The target, a bacterial endoribonuclease L-PSP: MEQRKPVSSEPNHPTRAEAGPQEVRTEAAPAPVGPYSQGIAAAGPFLFAAGQVGLDPKTGKLAGEDVASQTRQALLNLKAVLEAGGTSLANVVKTTVFLADMKDFAAMNAVYREFFAADPAPARSCVQVAGLPLNALVEIEAVACYR

The starting design, a 94-residue minibinder: GKPLSEMTPAELERYFAAMYRNMLEIYDEAVEEHAGEADSAESKGLLAEARSLAAEIRALGDARSLGEKVDEFDELATRFFRALRRDRERRAAQ

Folding the sequences together gives this model.
Amino acid sequence: MEQRKPVSSEPNHPTRAEAGPQEVRTEAAPAPVGPYSQGIAAAGPFLFAAGQVGLDPKTGKLAGEDVASQTRQALLNLKAVLEAGGTSLANVVKTTVFLADMKDFAAMNAVYREFFAADPAPARSCVQVAGLPLNALVEIEAVACYR
Amino acid sequence: GKPLSEMTPAELERYFAAMYRNMLEIYDEAVEEHAGEADSAESKGLLAEARSLAAEIRALGDARSLGEKVDEFDELATRFFRALRRDRERRAAQ
């Protein structure tokens, strides 16, 4: 049957290539209650960083027995990997935090916000797992874009 | 301890209230550890707000109010560390 209008000629593409990562917000989902974004829209290329535990590269051991010390070292390790790959923590668009015990969430979160203070903050998932390598208390993986 | 599914309402209330109080103290300690780095009107204002909110939370007794206000503190702390990052960037550019 007939078409009433031609296909729209409006640009449908996002302007991501020229604008960098874009925070996505909606009132139709719960507001963020921490140092993370509901969503981040970004274009490649991307660096997919392997998960890091709080292993101190100088000593070959976990940086401490507490989740705060291990979170700090894990994030320093991620920072080093991202920088070696030509990007930075400020370009991270997604993180996943794995905790051995959800009771450690606040201590992890306090350190995490120091490292992801750039705006917008990455989107984030945080989950408790049955176990982590080296009996670590925390593991963090990240996906970063390039500016 | 007892699984949450076996707790009475009164036990659950005490459990969550204690949990939220502990979260506040962890978050407040982190803010206070970096308080000396606040050198702009923005970061100093956020620090004052965080101190006021922490005091308000310490006066609350019920788990629901504690949870709501600790969430507010988490958000305020996030804003504070963002302001600190801006302060550091400004200092580094000088």

The site on the target combined a helical stretch, including Ala106, Asn109, Arg113 and Glu114, with loops at Val33 to Pro35 and Ala117 to Asp119. The binder's first helix lay against the helical stretch, while its third helix reached both that stretch and the loops. All structures and binding effects described here came from computational prediction, not from measurement.

The first trial, Thr78Leu, replaced a threonine on the binder's third helix that rested against the target's Pro35. Relative to the starting design, the swap was predicted to be highly detrimental to binding and was dropped. The variant could not be placed reliably on the target. Leucine is larger than threonine and has no hydroxyl, and either difference may have mattered.

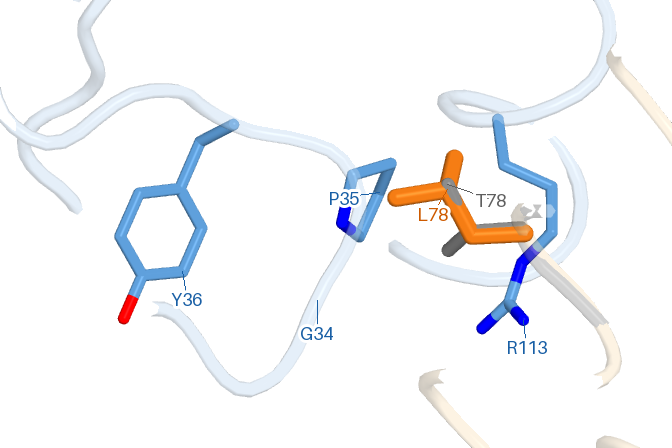
Thr78Leu overlaid on the earlier pose, with the old side chain in gray, the new one in orange, and target residues Gly34, Pro35, Tyr36 and Arg113 in blue. Throughout, dashed lines are the polar contacts of just the one model drawn; the text counts only contacts that most of the models share.

Asp74Gln changed a third-helix aspartate that hydrogen-bonded to the target's Asn109 and held its Arg113 through a salt bridge and a backbone hydrogen bond. The prediction suggested a far less potent binder, so the starting design stayed. No dependable binding geometry emerged. A neutral glutamine cannot form the salt bridge, which was probably part of the cost.

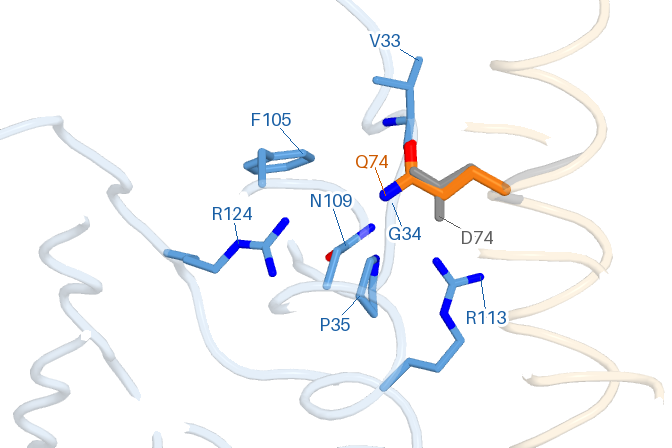
Asp74Gln overlaid on the earlier pose, near the target's Pro35, Phe105, Asn109 and Arg113.

Arg82Lys, farther along the third helix, replaced an arginine that touched the target's Ala117 and formed a salt bridge with its Asp119. This variant was modelled as binding more tightly and became the best design so far. Lysine kept those contacts and also packed against Asp119. Elsewhere, binder His34 gained a hydrogen bond to target Glu114, and binder Arg86 a salt bridge to Asp119. The shorter positive side chain may have let the helix settle better against this loop.

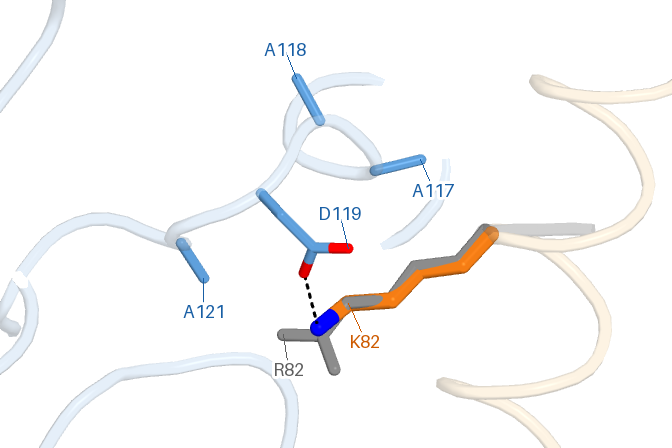
Arg82Lys beside the target's Ala117, Ala118, Asp119 and Ala121.

With Lys82 carried forward, Asp74Tyr put an aromatic ring in place of the aspartate bonded to the target's Asn109 and Arg113. The modelled association deteriorated sharply, leaving no trustworthy arrangement of the complex, and the swap was set aside. Tyrosine presumably both removed the arginine's charge partner and crowded a spot suited to a small residue.

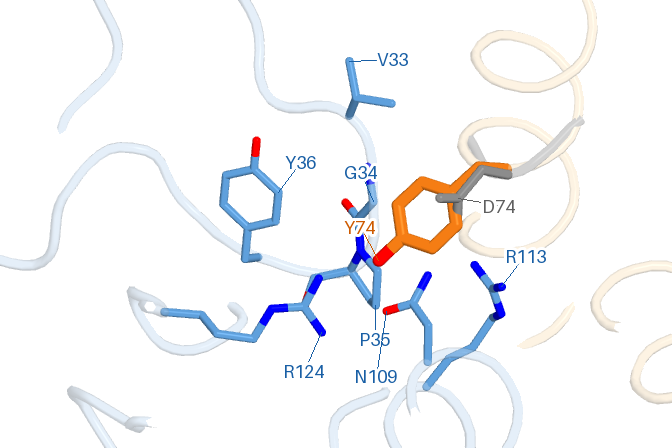
Asp74Tyr overlaid on the earlier pose, near the target's Pro35, Tyr36, Asn109 and Arg113.

Thr78Asp returned to the binder threonine, which in the best design so far both touched the target's Pro35 and hydrogen-bonded to its Arg113. The swap was expected to weaken binding greatly and was not kept. An acid near arginine might look attractive, but the binder found no convincing position. Losing threonine's methyl group against the proline, or adding negative charge one turn from binder Asp74, could have been responsible.

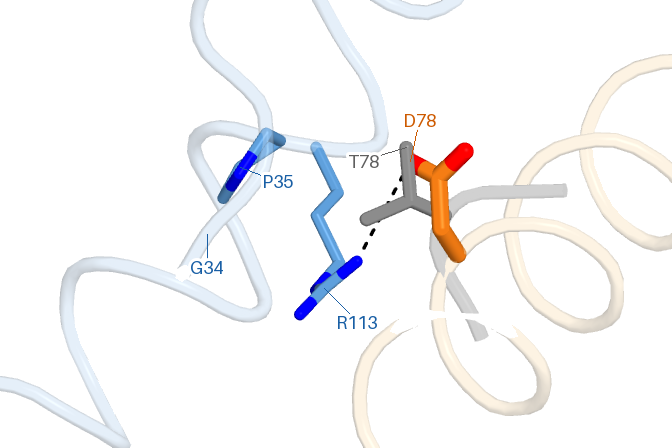
Thr78Asp with the target's Gly34, Pro35 and Arg113.

Asp74Glu lengthened the binder's acid by one methylene group where it met the target's Asn109 and Arg113. The computed estimate was much weaker binding than for the best design so far, and aspartate stayed. The complex was too uncertain to read for contacts. Since the charge was preserved, the result suggested that the carboxylate also had to sit at a particular distance from the helix.

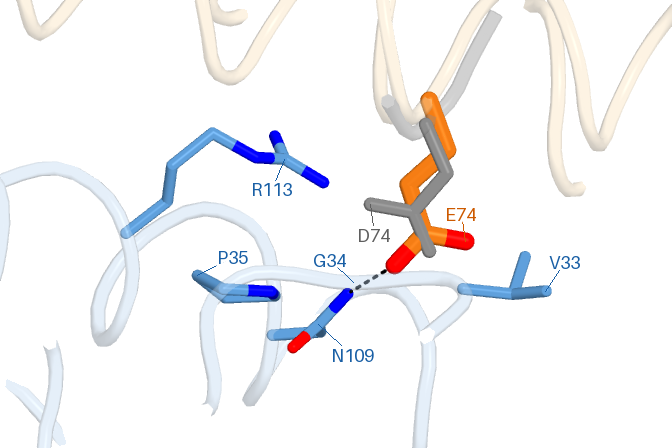
Asp74Glu with the target's Val33, Pro35, Asn109 and Arg113.

Asp74Asn kept roughly the size and shape of that aspartate but offered the target's Asn109 and Arg113 a neutral amide. It was predicted to be severely detrimental to binding and was discarded. Again there was no reliable placement. Taken with the glutamate trial, this implied that the position needed short reach and negative charge together.

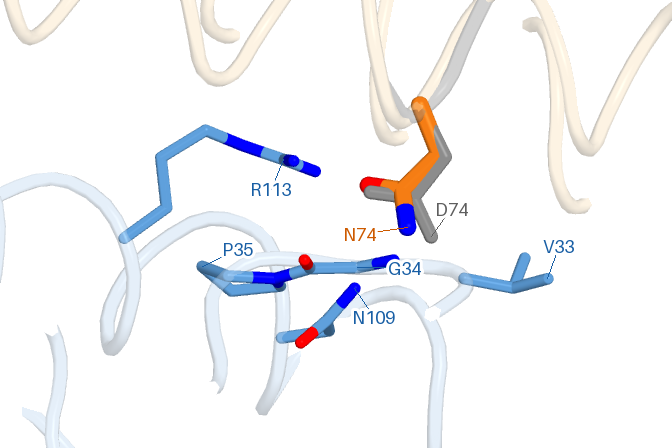
Asp74Asn overlaid on the earlier pose, near the target's Val33, Pro35, Asn109 and Arg113.

Thr78Trp introduced a large ring system where the binder's threonine met the target's Pro35 and Arg113. In the prediction it rendered the binder less potent than the best design so far, so threonine remained. Tryptophan lay against target Pro35, Arg113 and Ala121 and hydrogen-bonded to the backbone of target Phe116. However, binder Asp74 lost its backbone hydrogen bond to Arg113, and binder Arg86 its salt bridge to target Asp119. The ring seemed to gain its own contacts by disturbing more useful ones nearby.

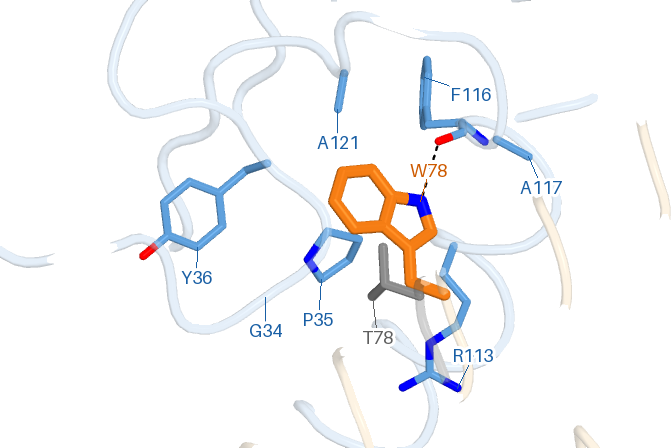
Thr78Trp among the target's Pro35, Arg113, Phe116 and Ala121.

Arg85Tyr replaced an arginine late in the third helix that leaned on the target's Ala117 and Ala118. The variant came out as far tighter in predicted binding and became the best design so far, with Tyr85 joining Lys82. Tyrosine touched the same alanines, so the contacts alone did not explain the gain. Plausibly, a rigid ring covered these small nonpolar residues better than a flexible, charged chain.

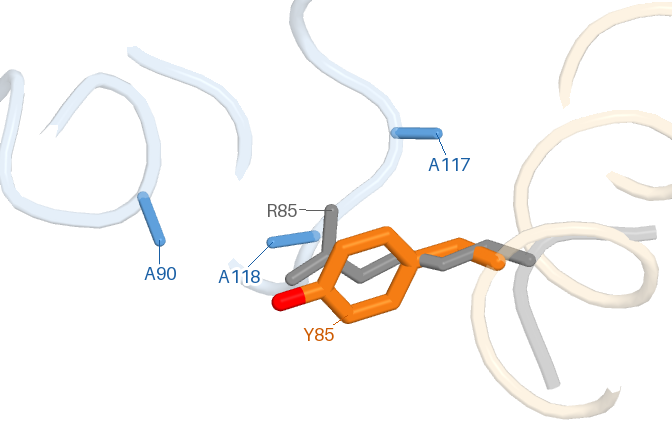
Arg85Tyr with the target's Ala90, Ala117 and Ala118.

Tyr27Leu altered the binder's first helix, where tyrosine sat against the target's Ala106 and Ala110 and hydrogen-bonded to its Asn109. The computed association seemed to deteriorate badly, and the swap was rejected. No well-defined complex was obtained. Leucine is hydrophobic but lacks the flat ring and the hydroxyl at its tip, so it probably could not both cover the alanines and satisfy the asparagine.

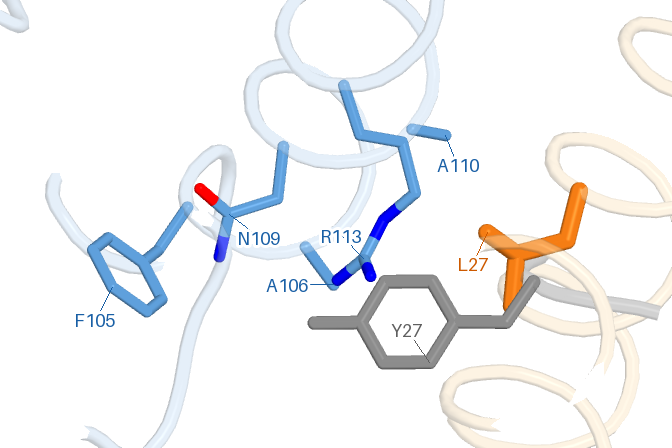
Tyr27Leu facing the target's Ala106, Asn109, Ala110 and Arg113.

Glu75Asn changed a third-helix glutamate that had no consistent contact with the target. The swap was expected to improve binding and was carried forward with Lys82 and Tyr85. Asparagine formed a hydrogen bond to the backbone of the target's Gly34. Its short amide, able to donate as well as accept hydrogen bonds, likely suited the exposed loop backbone better than the longer acid did.

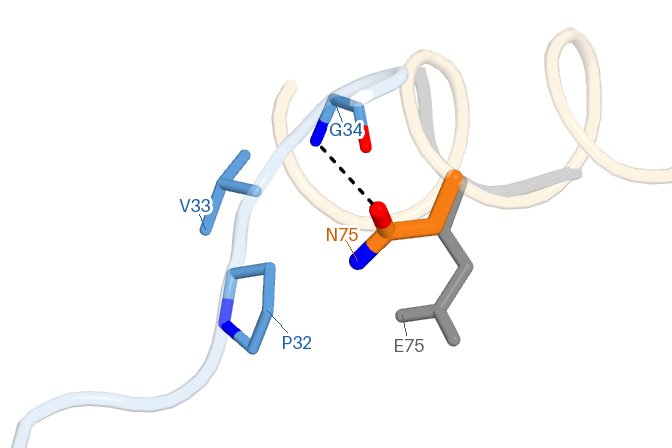
Glu75Asn beside the target's Pro32, Val33 and Gly34.

Met23Ile placed a branched side chain where a first-helix methionine touched the target's Ala106. The best estimate from the prediction was that binding stayed about the same, and methionine was retained. Isoleucine touched Ala106 too, suggesting that either nonpolar shape could supply this simple contact.

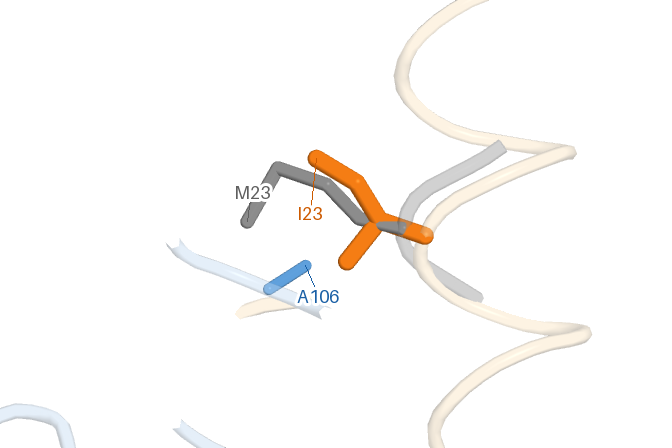
Met23Ile next to the target's Ala106.

Tyr27Gly removed the binder side chain that, in the best design so far, covered the target's Ala106 and hydrogen-bonded to its Asn109. The swap was computed to be very harmful to binding and went no further. The binder's position became uncertain. Glycine offered nothing to replace the ring or hydroxyl, and its flexibility may also have loosened the first helix.

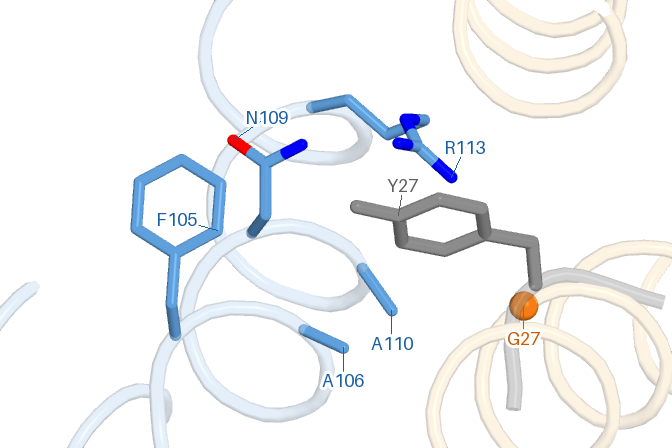
Tyr27Gly with the target's Phe105, Ala106, Asn109 and Ala110.

Tyr15Ile exchanged a tyrosine earlier in the first helix that only grazed the target's Lys103. It left the binder about as potent in prediction as the best design so far and was not adopted. Isoleucine made no lasting contact with the target, consistent with a position on the rim that contributed little.

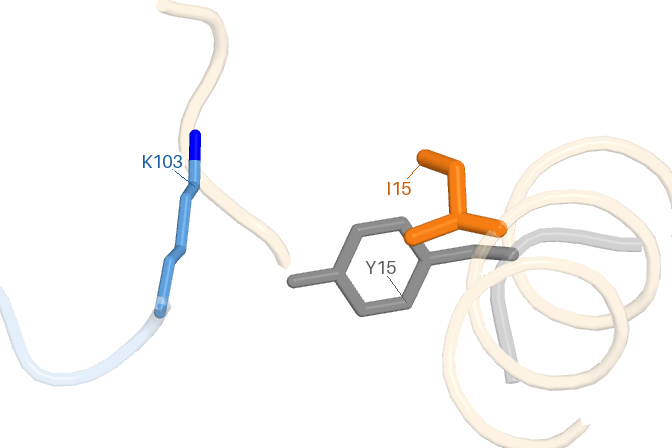
Tyr15Ile with the target's Lys103.

Phe81Tyr added a hydroxyl to the third-helix ring lying against the target's Arg113 and Glu114. Predicted binding was on par with the best design so far, which kept phenylalanine. The new ring had the same partners, although binder His34 no longer packed against Glu114 and binder Asp74 lost its backbone hydrogen bond to Arg113. The hydroxyl appeared to be tolerated without offering any net benefit.

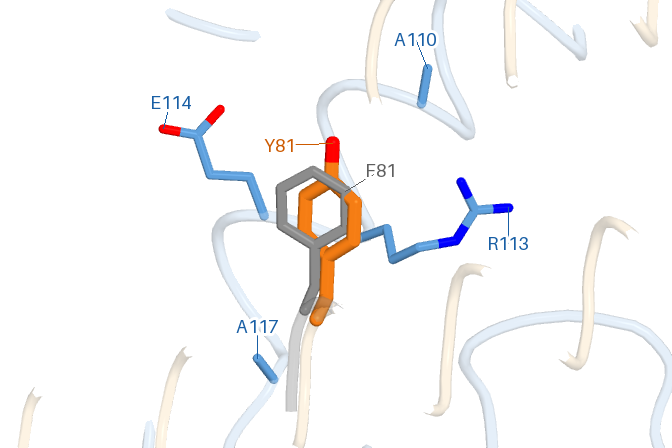
Phe81Tyr among the target's Ala110, Arg113, Glu114 and Ala117.

Tyr27Leu was then tried in the design carrying Asn75, again replacing the tyrosine that engaged the target's Ala106 and Asn109. The modelled association fell off steeply, with no credible bound arrangement, and tyrosine stayed. The added hydrogen bond on the third helix apparently could not compensate for this loss on the first.

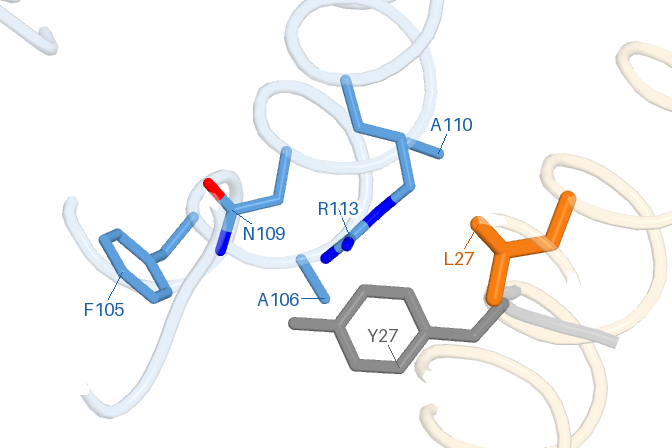
Tyr27Leu with the target's Phe105, Ala106, Asn109, Ala110 and Arg113.

Tyr27His substituted a smaller, polar ring for the same tyrosine at the target's Ala106 and Asn109. It was expected to weaken binding greatly relative to the best design so far and was not kept. Histidine still touched Ala106 but hydrogen-bonded to target Arg113 instead of Asn109. It was probably too short to stand in for tyrosine, and the alternative bond did not seem to make up the difference.

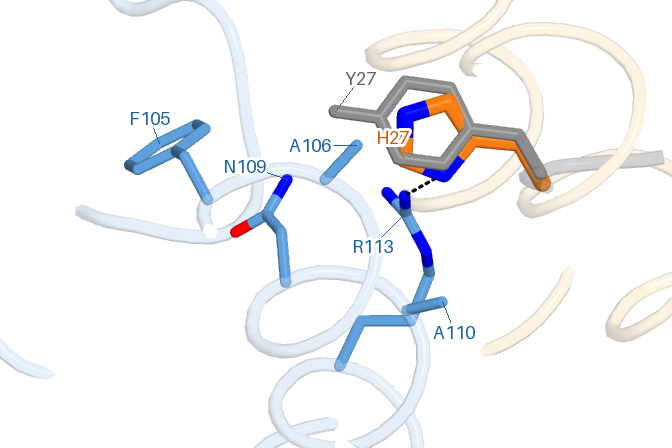
Tyr27His facing the target's Ala106, Asn109, Ala110 and Arg113.

The best design overall combined Glu75Asn, Arg82Lys and Arg85Tyr, all on the third helix. It had a confidently modelled interface and was predicted to bind far better than the starting design.

Its sequence: GKPLSEMTPAELERYFAAMYRNMLEIYDEAVEEHAGEADSAESKGLLAEARSLAAEIRALGDARSLGEKVDEFDNLATRFFKALYRDRERRAAQ

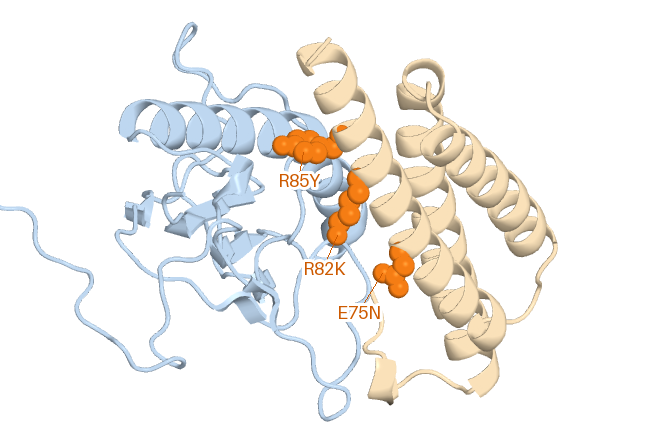
The whole final complex, with the target in pale blue, the binder in pale orange and the side chains that differ from the start as orange spheres.

The predictions favored a binder anchored on the target's Asn109 and Arg113. That meant tyrosine at binder position 27 for its ring and long hydrogen-bonding reach, aspartate at 74 for its short, charged side chain, and a compact, polar threonine at 78 against target Pro35 and Arg113. Every replacement tried at these positions lowered predicted binding: smaller residues at 27, longer or neutral ones at 74, and bulkier or acidic ones at 78. Even conservative swaps of Asp74 were ones to avoid.

Facing the target's loops, the predictions favored asparagine at binder position 75 for the backbone of Gly34, lysine at 82 with arginine at 86 for Asp119, and especially tyrosine at 85 over Ala117 and Ala118. Other binder positions looked more forgiving, though each was tested only once: 23 accepted methionine or isoleucine, 81 accepted phenylalanine or tyrosine, and 15 did not need its aromatic ring.